# Mutating an antibody Fv against a DUF3263 domain-containing protein

The target is a DUF3263 domain-containing protein from Tessaracoccus sp. OH4464_COT-324.

Target sequence: MVGNGANDWGQLSAHDAAVLDFEDSWDRTSSPKDQAIMERFGCSSAAYYQRLNLLLDDPAALSYKPVLVKRLLRLRSQRQVARGSELLR

Starting Fv, numbered sequentially along each chain: VH: QVQLVQSGAEVKKPGASVKVSCKASGYTITDSSVHWVRQAPGQGLEWIGKIFPGNDETHFNQKFEDRATLTVDRSTSTVYMELSSLRSEDTAVYYCAKSLLAGLDYWGQGTTVTVSS VL: DIQMTQSPSSLSASVGDRVTITCRTSGNIRKHLAWYQQKPGKAPKLLIYNADDLKDAVPSRFSGSGSGTDYTLTISSLQPEDFATYYCQHVTKYSSTFGGGTKVEIK

This is the structural model for those sequences.
């Protein structure tokens, strides 16, 4: 039977796509990032980065924004090695 | 230097439960899912389920959903898999493994669970 | 839900041969597929993730390709240490499935 291919197995939600779009397009010369996060998503920076970190475990995020996701994974790995324990700030 | 070190071999009777531990080091356990995979003697790999230690979210192979439980102790960086109502068909080597996007990049050494009368 | 059909189930080859193993899926898995090598008594070892990304320290004779429902692992020149069983795996946020495995034996 041909499957009901409505899902591309592990497809990204609209909210998670918006988080990745925001992260990929954010420009430091605009407004302070935590302020822009509150305006766009209605959440704290800590909650935003917690969601972003969860997205780095999702293969669908890689399919959506491969360059961004690979860069963020490298930065996370570098921070863990250089600092020991890093907190979202 | 990522390592996943599993608890030792278990011998169980049918109907019992087994709890296998998987201690992670060399990375922050809340950054990646931990998967559990088993391999019966002479057979292939069978996915059991996974846990994301960052929020305790779990997902299971439907075959195991009623019998498997995954938990995490973040203070010891240890993930646990419990399988209940054991049968002889559950005799296998049980592995934990760390996710890397669409792959499992580091694996524990395996824990042999033997279910026999 | 995704069915994984790995072929062949076994093959015999000589050192130096080009070996090709295929994995076909029942639906589009968007390259969310990994390849593993397993030797007797050992845990599987990741070779390829994301269908075609080579894991660090894996020899360059291993390569992955494919998209949609058809995926291939290639060993360009088989070495003595490559005699093992190979598995494909589909991974999503919610689930995973392994292929049935391919045993590569010395001819």

Every structure and binding outcome here comes from computation, and nothing was measured.

## Light-chain R30L/K93A

Light-chain Arg30 forms a salt bridge with target Asp8. Light-chain Lys93 rests against target Asp58, close to the like charge of target Arg51.

The short version for R30L/K93A: predicted binding is far worse. The candidate cannot be placed reliably on the target. Losing positive charge near these aspartates may outweigh any relief from repulsion, and the starting design remains the baseline.

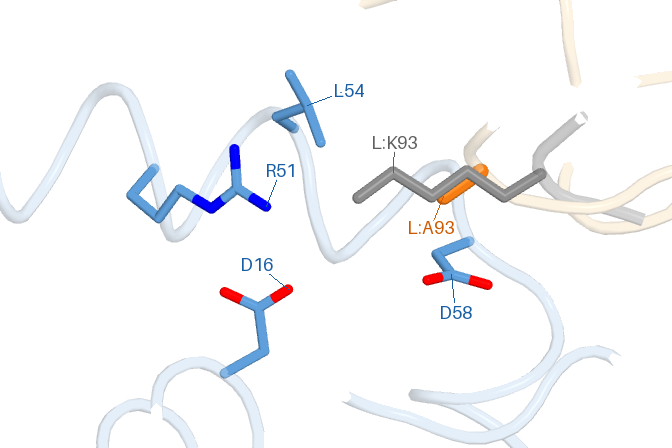
Light-chain K93A near target Arg51 and Asp58, with the old side chain gray, the new one orange and target residues blue. Dashes in these pictures mark polar contacts in a single prediction; the description keeps to bonds found in a majority of the models.

## Heavy-chain T28Y and light-chain H32L

Heavy-chain Thr28 hydrogen-bonds to target Gln80. Light-chain His32 lies against target Pro59 and Ala60, hydrogen-bonding to the target's Pro59 backbone and Ser63.

For this candidate, we'd expect stronger binding than the baseline's. Tyr28 leans on target Arg83, while Leu32 fits against target Pro59, Leu62 and Ser63. Better packing plausibly repays the lost hydrogen bonds, though neither mutation can be credited alone. Both carry forward into the new baseline.

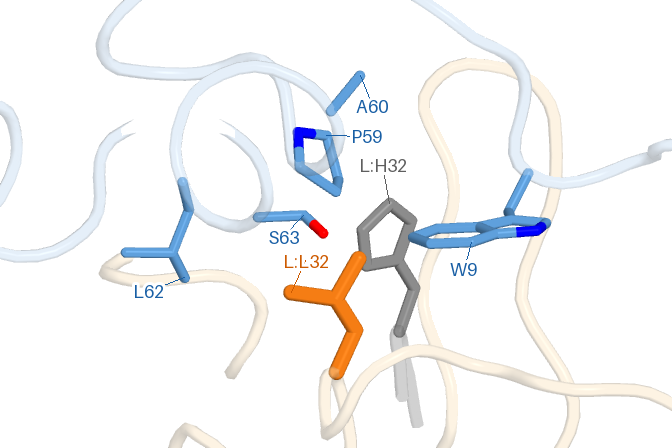
Light-chain H32L beside target Pro59, Leu62 and Ser63.

## Heavy-chain F52L/A102I

Heavy-chain Phe52, in CDR-H2, covers target Leu54 and Asp57. Heavy-chain Ala102, in CDR-H3, meets target Pro59.

Checked in silico, F52L/A102I looks like a major downgrade. No dependable binding arrangement emerges. Leucine may be a poor substitute for a flat ring, or isoleucine may crowd a space suited to alanine's methyl group. The baseline stands.

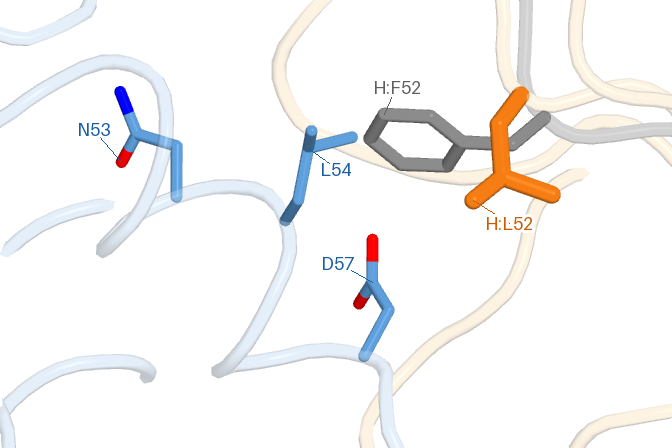
Heavy-chain F52L beside target Asn53, Leu54 and Asp57.

## Heavy-chain A102V and light-chain D53E

Heavy-chain Ala102 sits against target Pro59, and light-chain Asp53, in CDR-L2, forms a salt bridge with target Lys70.

Our model suggests that this pair greatly hinders recognition of the target. Glu53 keeps the salt bridge, while Val102 contacts target Leu62 in place of Pro59. The branched valine may not fit where alanine does, although the longer glutamate could carry its own cost. Neither is kept.

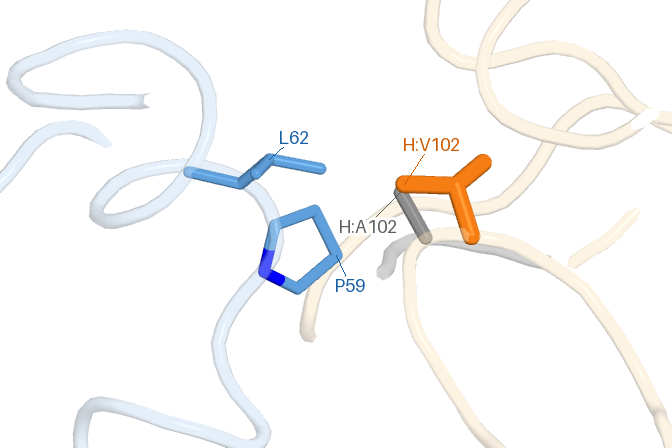
Heavy-chain A102V with target Pro59 and Leu62.

## Heavy-chain Y28I/S33G

In CDR-H1, heavy-chain Tyr28 lies against target Arg83. Heavy-chain Ser33 hydrogen-bonds to target Asp57 through both backbone and side chain.

The Y28I/S33G candidate is predicted to associate with the target less readily than the baseline. Ile28 finds no lasting partner, and Gly33 retains only the backbone bond. Losing either the ring's packing or the serine hydroxyl could explain the decline, and both mutations are dropped.

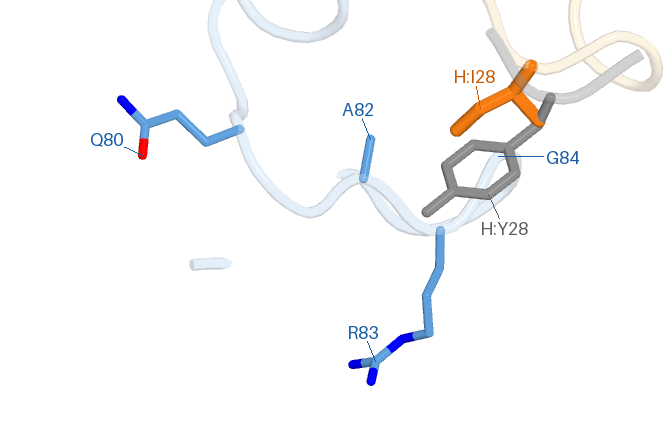
Heavy-chain Y28I near target Gln80, Arg83 and Gly84.

## Light-chain R30S/L32Y

In the current baseline, light-chain Arg30 rests on target Trp9. Light-chain Leu32, also in CDR-L1, contacts target Pro59, Leu62 and Ser63.

In short, R30S/L32Y is expected to bind far worse. The Fv shifts on the target, with Ser30 just grazing target Asn7 and Tyr32 meeting target Pro59 and Ser63. Serine may be too short to replace arginine, and tyrosine too bulky for leucine's place. The baseline is unchanged.

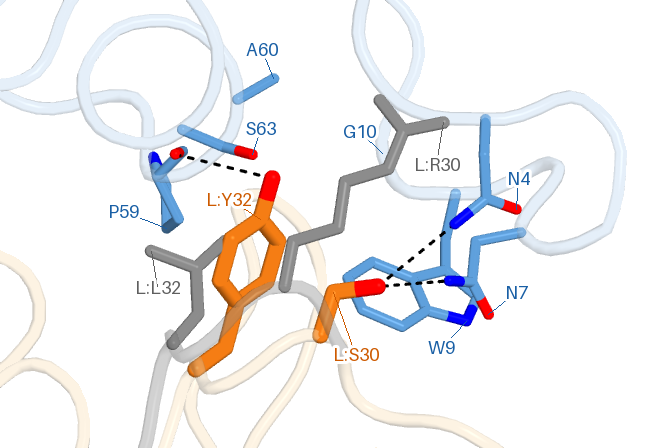
Light-chain R30S/L32Y with target Asn7, Trp9, Pro59 and Ser63.

## Heavy-chain F52Y and light-chain R30K

Heavy-chain Phe52 presses against target Leu54 and Asp57, while light-chain Arg30 lies on target Trp9.

We'd expect this candidate to bind more strongly than the baseline. Tyr52 keeps the same partners, and Lys30 only brushes target Ser63, so the contacts do not explain the gain. The mutations preserve an aromatic ring and a positive charge, respectively, and both join the baseline.

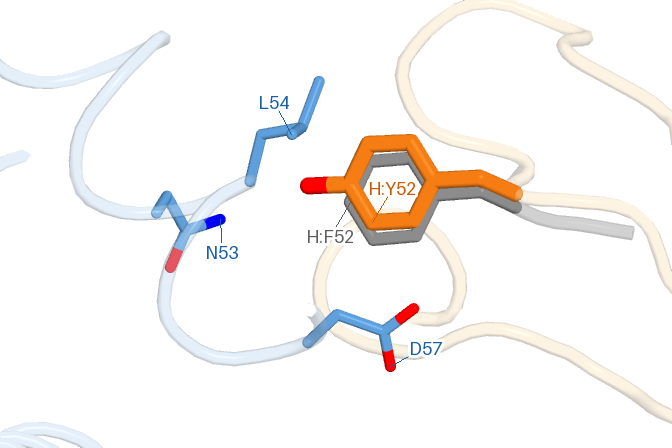
Heavy-chain F52Y with target Asn53, Leu54 and Asp57.

## Heavy-chain Y27R/S33Y

Heavy-chain Tyr27 makes glancing contact with target Gln80, and heavy-chain Ser33 hydrogen-bonds to target Asp57.

In silico, Y27R/S33Y looks like a steep downgrade. Arg27 bonds to the backbone of target Arg76, while Tyr33 trades serine's hydrogen bonds for packing against target Leu54 and Asp57. The Fv moves: heavy-chain Leu100 and Leu101 reach target Arg76 and Ser77, but heavy-chain Asp31 loses contacts with target Asn53 and Arg76. Fitting a ring into a small polar site may force this rearrangement. Neither mutation is retained.

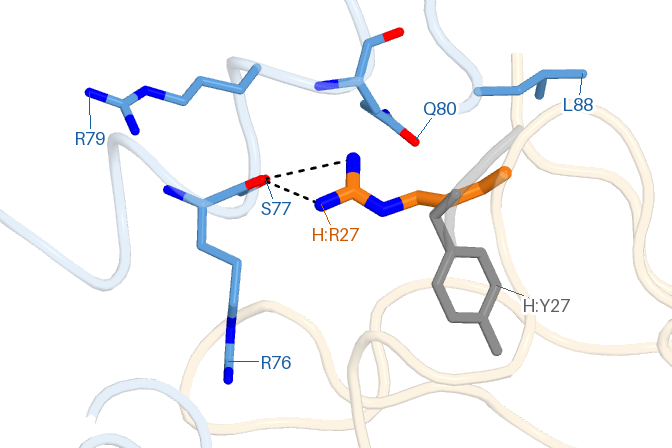
Heavy-chain Y27R near target Arg76 and Gln80, with the old binder laid onto the new pose.

## Light-chain N28Q/L32M

Light-chain Asn28 makes a backbone hydrogen bond with target Trp9, and light-chain Leu32 now contacts target Pro59 and Ser63.

The model suggests that N28Q/L32M hinders recognition. Gln28 has no stable contact, and Met32 settles against target Pro59 and Ala60. Light-chain Lys30 picks up target Asp8, but light-chain His90 and Thr92 both lose target Trp9. A looser hold on that tryptophan is the likely cost, and the baseline stays.

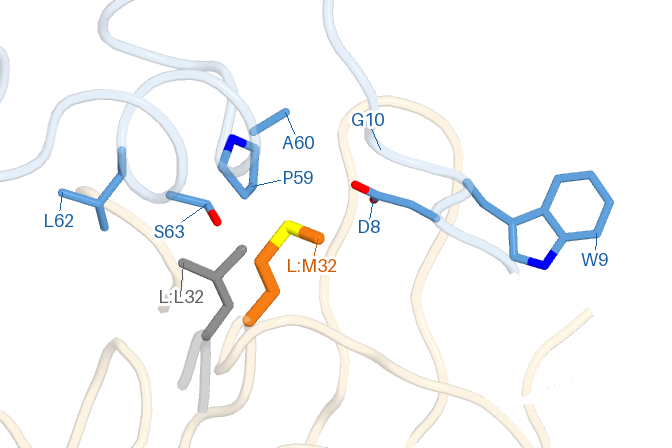
Light-chain L32M near target Trp9, Pro59, Ala60 and Ser63.

## Heavy-chain D31S/G54N

Heavy-chain Asp31 hydrogen-bonds to target Asn53 and Gln80, and holds target Arg76 through a salt bridge, packing and a backbone bond. Heavy-chain Gly54 has no consistent partner.

The D31S/G54N candidate is predicted to associate far less readily than the baseline. Ser31 keeps only the backbone bond. Asn54 meets target Leu54, and heavy-chain Tyr28 gains contacts with target Gly84 and Glu86, but these apparently cannot replace the aspartate's polar network. The pair is set aside.

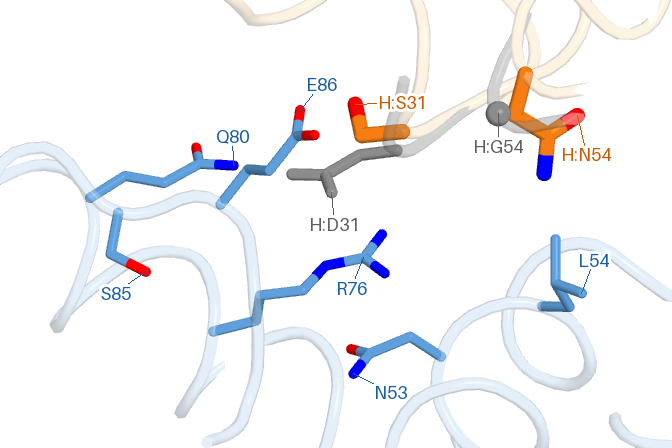
Heavy-chain D31S/G54N with target Asn53, Leu54, Arg76 and Gln80.

## Light-chain L32V/T92I

Light-chain Leu32 sits against target Pro59 and Ser63, and light-chain Thr92, in CDR-L3, against target Trp9.

The short prediction for L32V/T92I: much worse binding. The shorter Val32 scarcely reaches leucine's partners, and Ile92 contacts target Asp8 instead of Trp9. Both new side chains are hydrophobic, which suggests that reach and shape matter here beyond hydrophobicity. Neither carries forward.

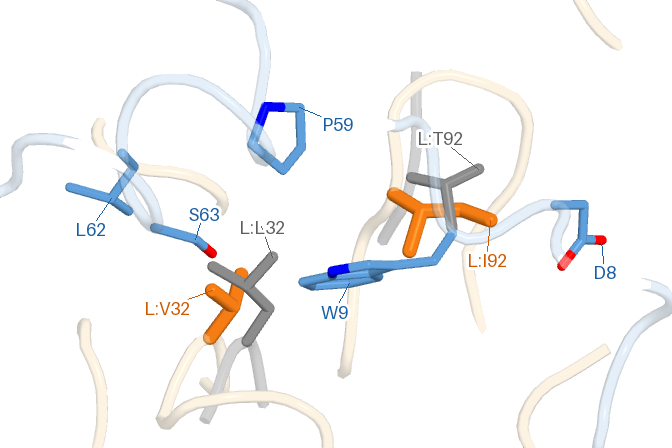
Light-chain L32V/T92I with target Asp8, Trp9, Pro59 and Ser63.

## Heavy-chain L100T/A102N

In CDR-H3, heavy-chain Leu100 contacts target Leu73, and heavy-chain Ala102 contacts target Pro59.

For L100T/A102N, we'd expect binding far weaker than the baseline's. The prediction yields no trustworthy complex from which to read contacts. Both mutations bring polar groups to nonpolar partners, where shedding water would probably go unrewarded by hydrogen bonds. The baseline holds.

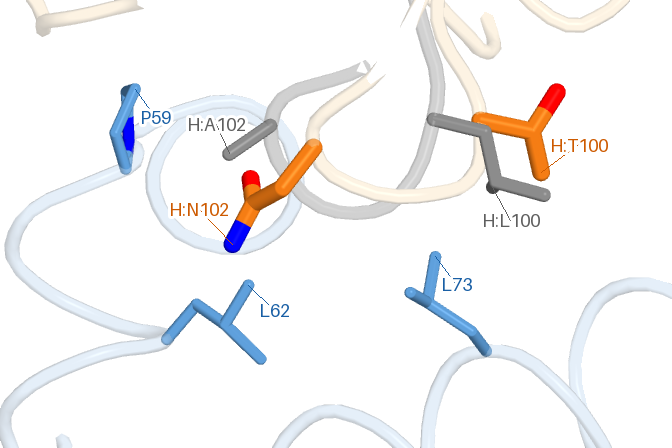
Heavy-chain L100T/A102N laid onto the earlier design's pose, near target Pro59, Leu62 and Leu73.

## Heavy-chain N55L/L100P

Heavy-chain Asn55 lightly touches target Leu54, while heavy-chain Leu100 rests on target Leu73.

Checked computationally, N55L/L100P looks like a severe downgrade. The Fv finds no convincing position on the target. Proline restricts the backbone and lacks leucine's reach, so it may distort CDR-H3, though N55L could also contribute. Both are discarded.

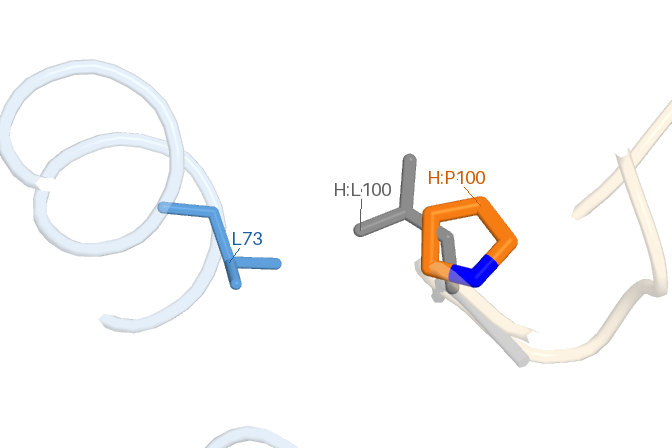
Heavy-chain L100P laid onto the earlier design's pose, beside target Leu73.

## Light-chain L32Y/N50Y

Light-chain Leu32 meets target Pro59 and Ser63, and light-chain Asn50, in CDR-L2, meets target Leu62.

Our model suggests that L32Y/N50Y sharply impairs recognition. Both tyrosines keep the old partners, and Tyr32 adds target Trp9 and Gly10, hydrogen-bonding to the latter's backbone. These contacts do not account for the loss, although the large rings may be hard to accommodate. The baseline is retained.

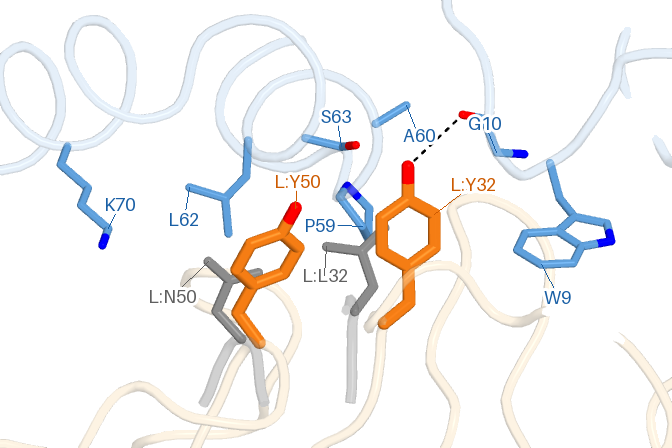
Light-chain L32Y/N50Y with target Trp9, Gly10, Pro59, Leu62 and Ser63.

## Heavy-chain Y28H and light-chain T92S

In this baseline, heavy-chain Tyr28 lies across target Gln80 and Gly84, and light-chain Thr92 touches target Trp9.

The modelled candidate associates with the target less readily than the baseline. His28 keeps only target Gln80, while Ser92 leaves target Trp9 and skims Pro59. Each smaller side chain seems to give up useful packing, and neither is adopted.

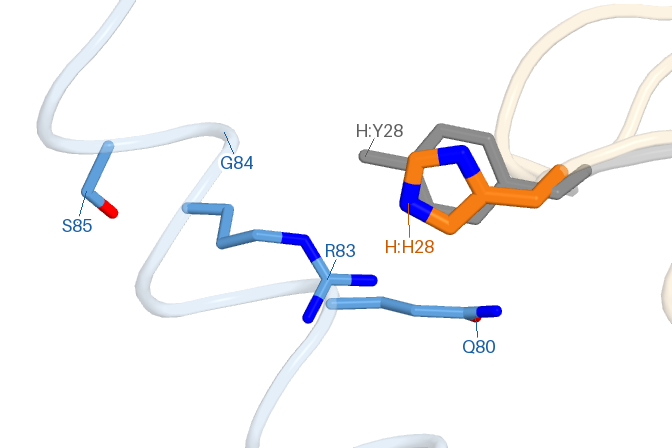
Heavy-chain Y28H near target Gln80, Arg83 and Gly84.

## Heavy-chain T30V/N55Y

Heavy-chain Thr30 and Asn55 make only faint contact with target Asn53 and Leu54, respectively.

In brief, T30V/N55Y is predicted to bind far worse. Val30 remains marginal, while Tyr55 settles on target Leu54 and heavy-chain Tyr52 loses that contact. The added ring may displace a neighbor that was better placed. The baseline does not change.

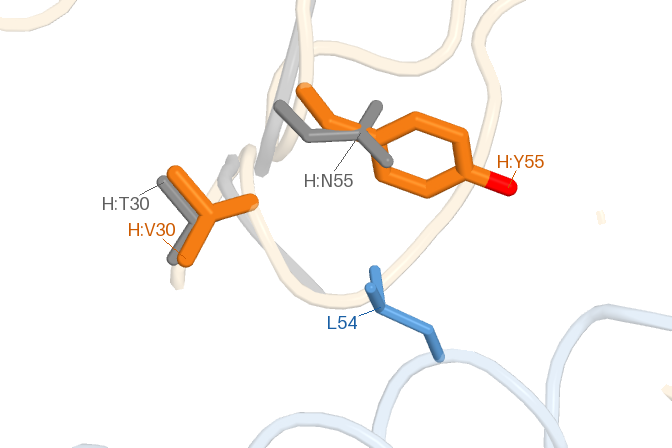
Heavy-chain T30V/N55Y with target Leu54.

## The resulting design

The best design combines heavy-chain T28Y/F52Y with light-chain R30K/H32L. It is predicted to bind far better than the starting Fv, with moderate confidence in the modelled interface.

Final Fv: VH: QVQLVQSGAEVKKPGASVKVSCKASGYYITDSSVHWVRQAPGQGLEWIGKIYPGNDETHFNQKFEDRATLTVDRSTSTVYMELSSLRSEDTAVYYCAKSLLAGLDYWGQGTTVTVSS VL: DIQMTQSPSSLSASVGDRVTITCRTSGNIKKLLAWYQQKPGKAPKLLIYNADDLKDAVPSRFSGSGSGTDYTLTISSLQPEDFATYYCQHVTKYSSTFGGGTKVEIK

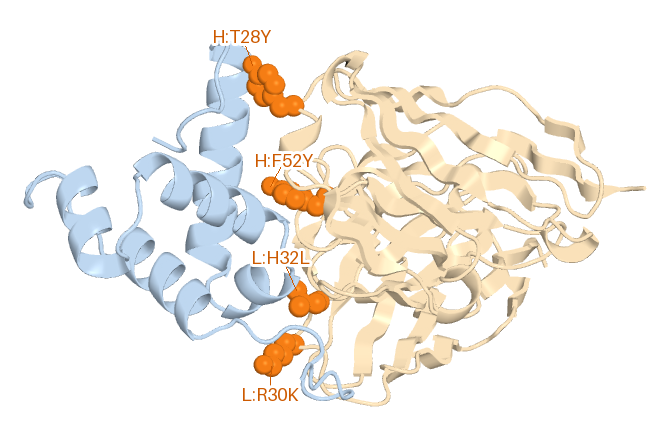
The whole final complex, with the target pale blue, the binder pale orange and side chains that differ from the start as orange spheres.

## What this target wants from a binder

Because mutations come in pairs, preferences at single positions are inferences. On the heavy chain, the predictions favor keeping the polar anchors: acidic Asp31 against target Arg76, Asn53 and Gln80, and the small hydroxyl side chains of Ser33 and Ser99 against target Asp57. They also favor tyrosine at heavy-chain 28, near target Gln80 and Gly84, and an aromatic ring at heavy-chain 52, over target Leu54.

Around the target's nonpolar Pro59, Leu62 and Leu73, the favored set is heavy-chain Leu100, Leu101 and the small Ala102, together with light-chain Leu32. Light-chain Asn28, His90 and Thr92 hold target Trp9, and light-chain Asp53 pairs with target Lys70. The better designs also retain positive charges at light-chain 30 and 93.

The predictions disfavor enlarging heavy-chain 33, 55 or 102, replacing the leucine at heavy-chain 100 or light-chain 32, and loosening the contacts with target Trp9 or Arg76. They favor side chains sized to their sites over those that simply add contacts.